# Editing a minibinder against ribosome-binding factor A

The target was ribosome-binding factor A from Bacteroidota.

Target sequence: MDSLRTTKISRLLQKELGELFRLETQKMRGMMISVTEVRVSPDLSIARVYLSIFPEDNSKAVIKAIQERAATVRFDLGKQVGSQLRKIPELIFHLDTSISYAERIDELLRQNPTSPVSEDEEQ

Starting binder sequence: SSDEEIEEKKEELKEAVESGEMSPLLAELEFVIFLAEVPSAYSEEAYDRFSEFLSEQEAKLLAANQ

The two are predicted to dock like this:
Amino acid sequence: MDSLRTTKISRLLQKELGELFRLETQKMRGMMISVTEVRVSPDLSIARVYLSIFPEDNSKAVIKAIQERAATVRFDLGKQVGSQLRKIPELIFHLDTSISYAERIDELLRQNPTSPVSEDEEQ
Amino acid sequence: SSDEEIEEKKEELKEAVESGEMSPLLAELEFVIFLAEVPSAYSEEAYDRFSEFLSEQEAKLLAANQ
């Protein structure tokens, strides 16, 4: 299994898991879950998914809740990528604590400036 | 009181999950956020009981999609 293939699969999973979490939390107030990295084992049996969770005060409870529901997340992931992957890895979620509060605030300000453009289709 | 607020939120989320309007994951995340705003003395027990309910609903959903 070459590293180029695992890199492509890792990028695919990061994109698709990011979309799943964004859709799940789209209507929630005060929570943001981002997929910062996905590392896939060479045989595709396991994918380690690194999550940045805001606010950090709840991050341990949120990661625990996500891991408790990993089977459902994996099932939904399989619906999105089943035509591209023959094997859907088991998901293990980790907190990514490398992002500071200052960096989170800067990111939120870039995503949502004082006069943001509204879009209907993403609600 | 906090106990009344917790029970009202649990019933709201249970109904949404049972009707299919809300996934078990989303309901659990909503409850985690809600519990962050109540006194911590009640949060762990309330979460555990609600999480057990969600696990039962998840098992039903996964079985139905076989």

All structures and outcomes below were predicted by computation, and none was measured in an experiment.

## Trial 1: S2A/I33Q

The predicted verdict on S2A/I33Q was improved binding. Binder I33 had rested against target M31. Glutamine kept that contact, reached target M28 and hydrogen-bonded to the backbone of target R29, which a hydrocarbon side chain cannot do. Binder position 2 had no steady contact either way, though neither edit was tried alone. The variant became the current lead.

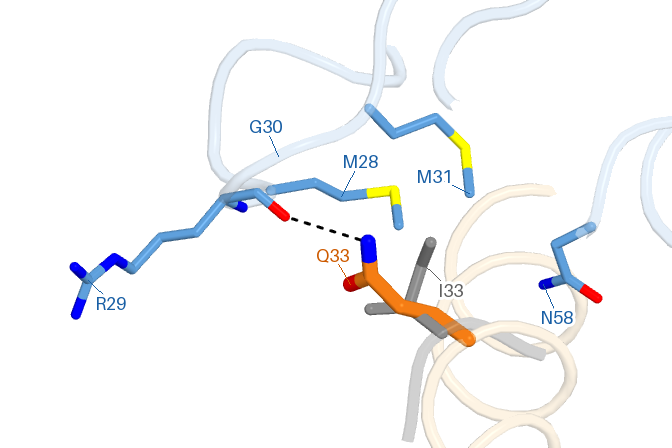
I33Q beside target M28, R29 and M31, with the old side chain gray, the new one orange and target residues blue. Only one of the repeated predictions is pictured each time, with dashes for its possible hydrogen bonds; some don't hold up in repeat predictions, and the text doesn't count them.

## Trial 2: L62M

The L62M variant's modelled engagement with the target likely remained steady. Binder L62 had touched target F75, whereas methionine touched target A71, apparently an even exchange of nonpolar contacts. The current lead was unchanged.

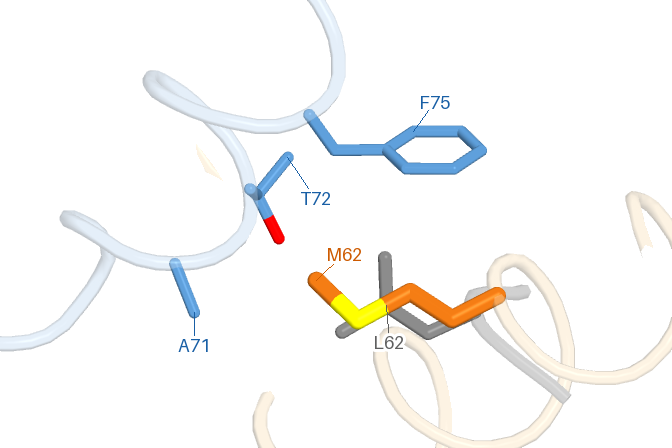
L62M near target A71, T72 and F75.

## Trial 3: L61Y/L62M

L61Y/L62M, applied to the current lead, yielded a tighter predicted binder. Binder L61 had made no steady contact, but tyrosine lay against target T72, F75 and D76 and hydrogen-bonded to D76. Binder M62 now touched both target A71 and F75. Since L62M alone had been neutral, the gain probably came from tyrosine's longer reach and polar tip. Both edits were carried forward.

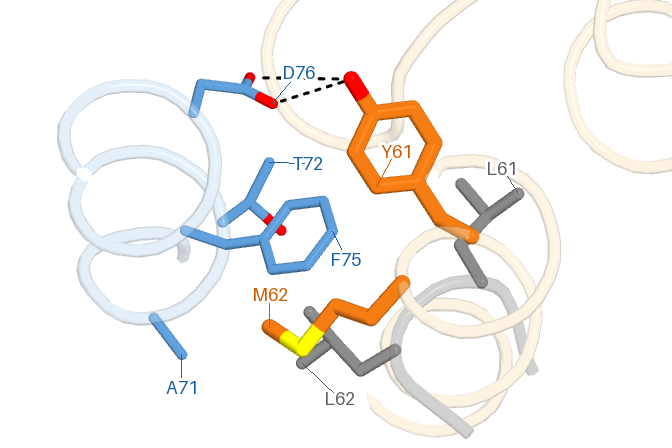
L61Y/L62M with target A71, T72, F75 and D76.

## Trial 4: L26D/Y47K

In simulations of the complex, L26D/Y47K bound far less favorably than the current lead. Binder L26 had covered target K27 and M28, and binder Y47 had met target K64 and A65. The variant could not be placed reliably and was dropped. A carboxylate beside nonpolar M28, or a lysine beside positive K64, could have been responsible.

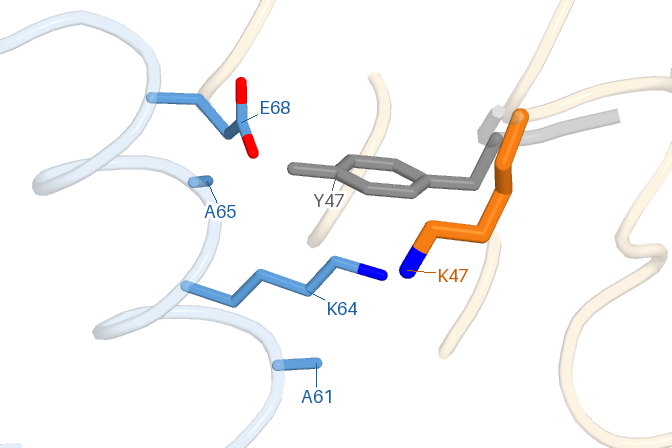
Y47K laid onto the earlier design's pose, near target K64, A65 and E68.

## Trial 5: E28Y

E28Y: a much worse binder by prediction, and it was discarded. Binder E28 had touched target A65 and formed a salt bridge with target R69. Tyrosine still touched both and traded the bridge for a hydrogen bond to target E68, while binder V32, L54 and E58 each lost a contact. The bulky ring may have kept the surrounding surfaces from settling together.

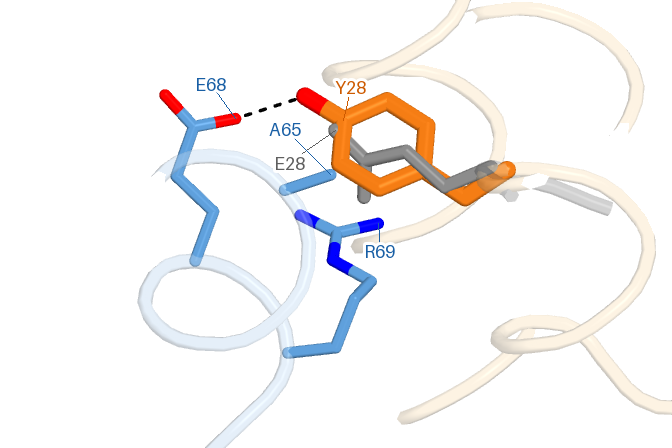
E28Y beside target A65, E68 and R69.

## Trial 6: L29A/M62F

Computed binding strength for L29A/M62F seemed far lower than for the current lead. Binder L29 had nestled against target M28 and M31, and binder M62 against target A71 and F75. No dependable complex emerged, and the pair was rejected. Alanine may have left a hydrophobic gap, or rigid phenylalanine may have fitted poorly where flexible methionine had sat.

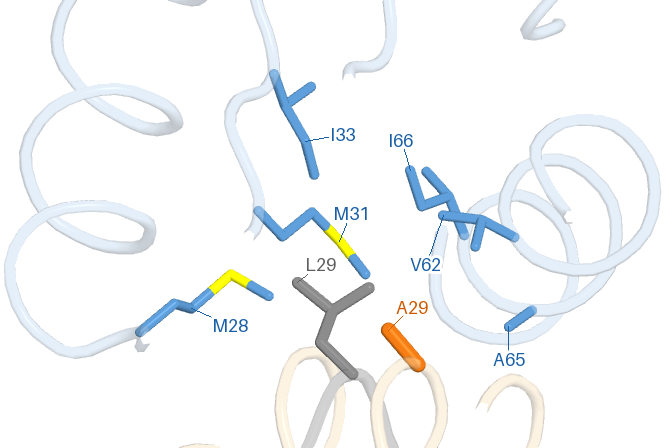
L29A among target M28, M31, I33 and I66.

## Trial 7: Q33V/Y61L

The computed verdict on Q33V/Y61L was greatly reduced binding. Binder V33 still met target M28 but could not hydrogen-bond to the backbone of target R29. Binder L61 lost all of tyrosine's contacts with target T72, F75 and D76. This fitted the earlier gains at both positions, although each edit's share was unknown. Neither was kept.

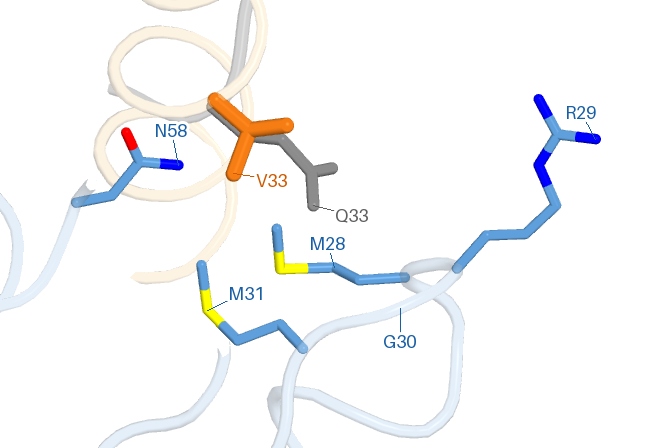
Q33V near target M28, R29 and M31.

## Trial 8: E28S

The E28S variant's engagement with the target was predicted to intensify greatly. Serine stayed against target R69 but gave up the salt bridge. Along the same binder helix, L29 gained target I33 and I66, and A36 reached target N58. A small side chain probably let this helix seat more closely, which was also consistent with tyrosine's poor showing. The variant became the current lead.

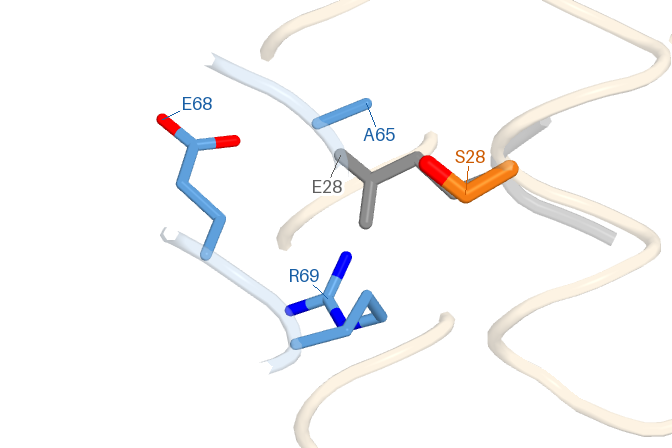
E28S with target A65, E68 and R69.

## Trial 9: S55D/E58F/N65L

S55D/E58F/N65L yielded a far looser binder in the model and was set aside. Binder D55 replaced a hydrogen bond to target R69 with a salt bridge, and binder L65 kept contact with target F75. Binder F58 lay against target A71, T72 and F75 but lacked glutamate's salt bridge to R69 and hydrogen bond to T72. Those polar losses were a plausible cause, though not isolated.

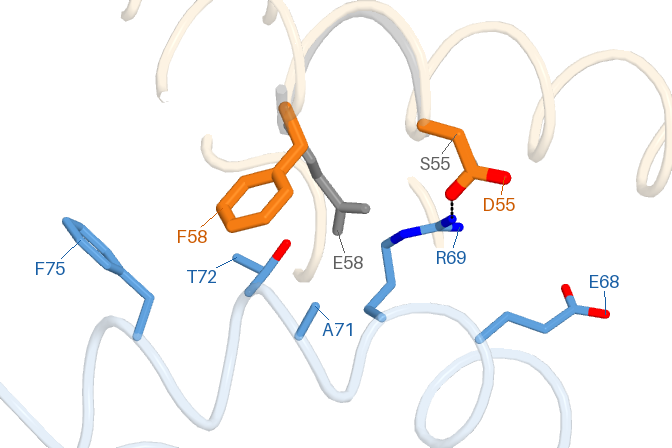
S55D/E58F near target R69, A71, T72 and F75.

## Trial 10: S51W/L54Y

In the simulated complex, S51W/L54Y bound much less favorably than the current lead. Binder S51 had hydrogen-bonded to target E68 and R69, and binder L54 had leaned on R69. Both aromatic replacements only grazed that arginine, and binder L29 lost target I66. One or both rings were probably too large for this spot, and the pair was dropped.

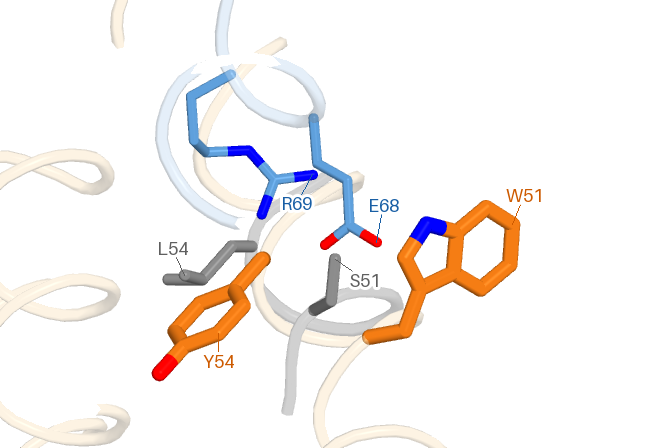
S51W/L54Y facing target E68 and R69.

## Trial 11: L54K

L54K: a far worse predicted binder, so leucine stayed. Lysine still touched target R69, gaining a backbone hydrogen bond there and a salt bridge with target E68. However, it brought a positive charge close to R69, and binder S51 lost its hydrogen bond to that arginine. Repulsion and the loss of leucine's nonpolar shape likely outweighed the new bonds.

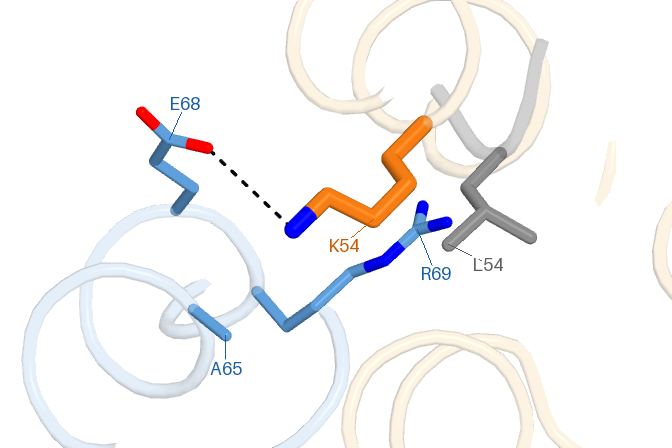
L54K beside target A65, E68 and R69.

## Trial 12: L25K/E30S/N65Y

Modelled binding strength for L25K/E30S/N65Y seemed far below that of the current lead. Binder L25 had contacted target E24 and R69, binder E30 target M28, and binder N65 target F75. The variant found no trustworthy binding arrangement and was rejected. Lysine near target R69 was one suspect, but there were no new contacts to settle the cause.

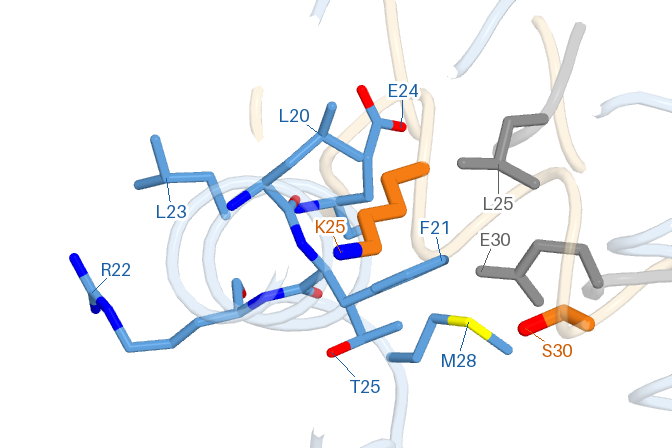
L25K/E30S laid onto the earlier design's pose, near target F21, E24 and M28.

## Trial 13: V32H

The predicted verdict on V32H was sharply reduced binding. Binder V32 had fitted against target A61 and V62, with a backbone hydrogen bond to target N58. Histidine touched target A61 and A65 instead, and binder A36 and Y47 lost contacts. The larger, more polar ring apparently disturbed a snug nonpolar site. Valine was retained.

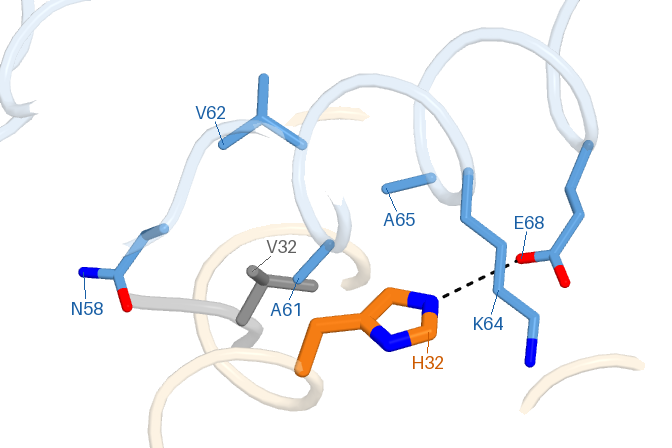
V32H among target N58, A61, V62 and A65.

## Trial 14: E15R/S51N/S55K

The E15R/S51N/S55K variant's computed engagement with the target likely intensified. Binder N51 kept serine's hydrogen bonds to target E68 and R69 and added packing against E68, while binder Y61 gained a hydrogen bond to target K79. Binder K55 only brushed R69, losing serine's hydrogen bond, and binder position 15 made no steady contact before or after. No single edit could be credited, and all three entered the current lead.

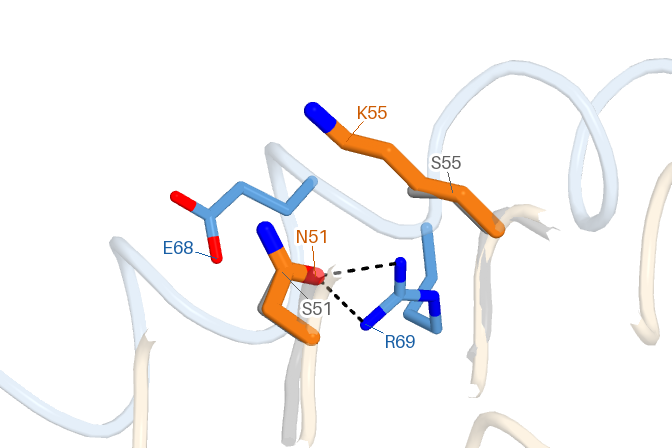
S51N/S55K with target E68 and R69.

## Trial 15: Y47N/L54Q

Applying Y47N/L54Q gave a binder expected to be much looser, and it was discarded. Binder Y47 had covered target A65 and E68 and hydrogen-bonded to E68, which the shorter asparagine scarcely reached. Binder Q54 still touched target R69 but was more polar than leucine. Binder N51 and Y61 also lost hydrogen bonds. Either edit could have contributed.

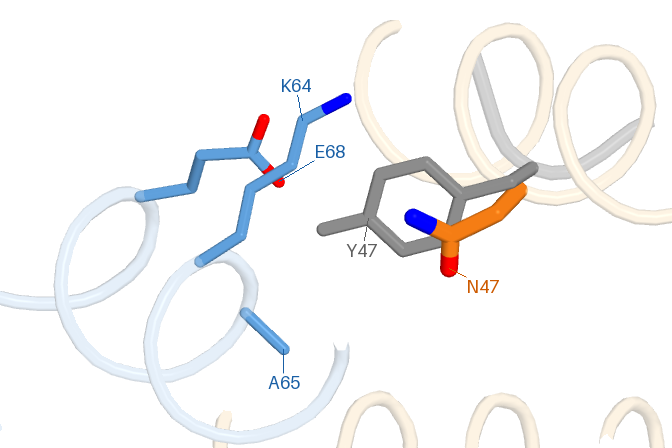
Y47N near target K64, A65 and E68.

## Trial 16: Y47R

In simulations, Y47R bound about as favorably as the current lead, which stayed in place. Arginine replaced tyrosine's hydrogen bond to target E68 with a salt bridge, but left target A65 and lay against the like-charged target K64. Binder N51 also lost its bond to E68. The gains and losses appeared to cancel.

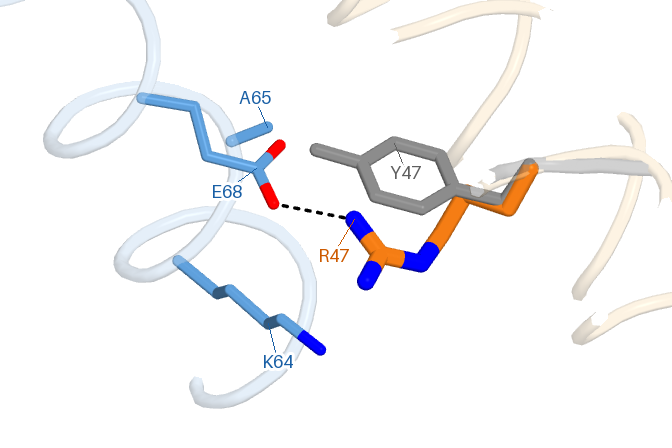
Y47R beside target K64, A65 and E68.

## Final design: S2A/E15R/E28S/I33Q/S51N/S55K/L61Y/L62M

The best design came from trial 14. It was predicted to bind far better than the starting binder, with a confidently modelled interface.

Final binder sequence: SADEEIEEKKEELKRAVESGEMSPLLASLEFVQFLAEVPSAYSEEAYDRFNEFLKEQEAKYMAANQ

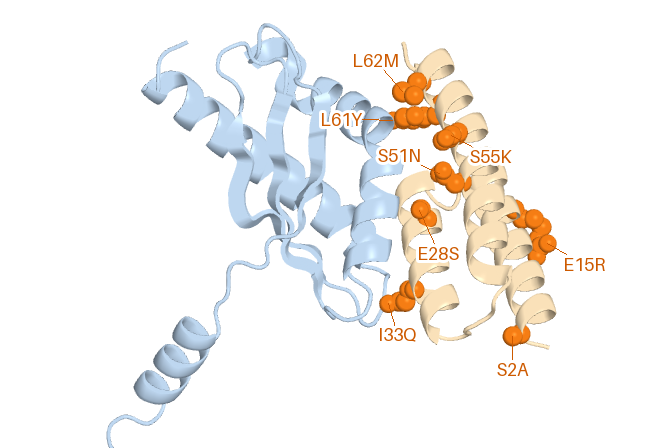
The whole final complex, with the target pale blue, the binder pale orange and side chains that differ from the start as orange spheres.

## What this target wanted from a binder

On the binder's second helix, the predictions favored close nonpolar packing: L25 against target F21, E24 and R69, L26 against target M28, L29 among target M28, M31, I33 and I66, and compact V32 against target A61 and V62. They preferred a small serine at binder position 28, even at the cost of a salt bridge. Binder Q33 supplied an amide to the target's loop backbone.

On the third helix, the favored design surrounded target R69 with modestly sized, polar N51, nonpolar L54 and acidic E58. Binder position 47 suited a long side chain able to bond with target E68, either tyrosine or arginine. Binder Y61 combined ring packing around target F75 with hydrogen bonds to target D76 and K79.

The predictions disfavored rings at binder positions 28 and 32 and lysine at 54. Less certainly, because the edits came in groups, they argued against charging binder L25 or L26, shrinking L29, or placing aromatics at 51, 54 or 58. An added salt bridge did not guarantee a predicted gain, and the fit of the surrounding residues appeared to matter more.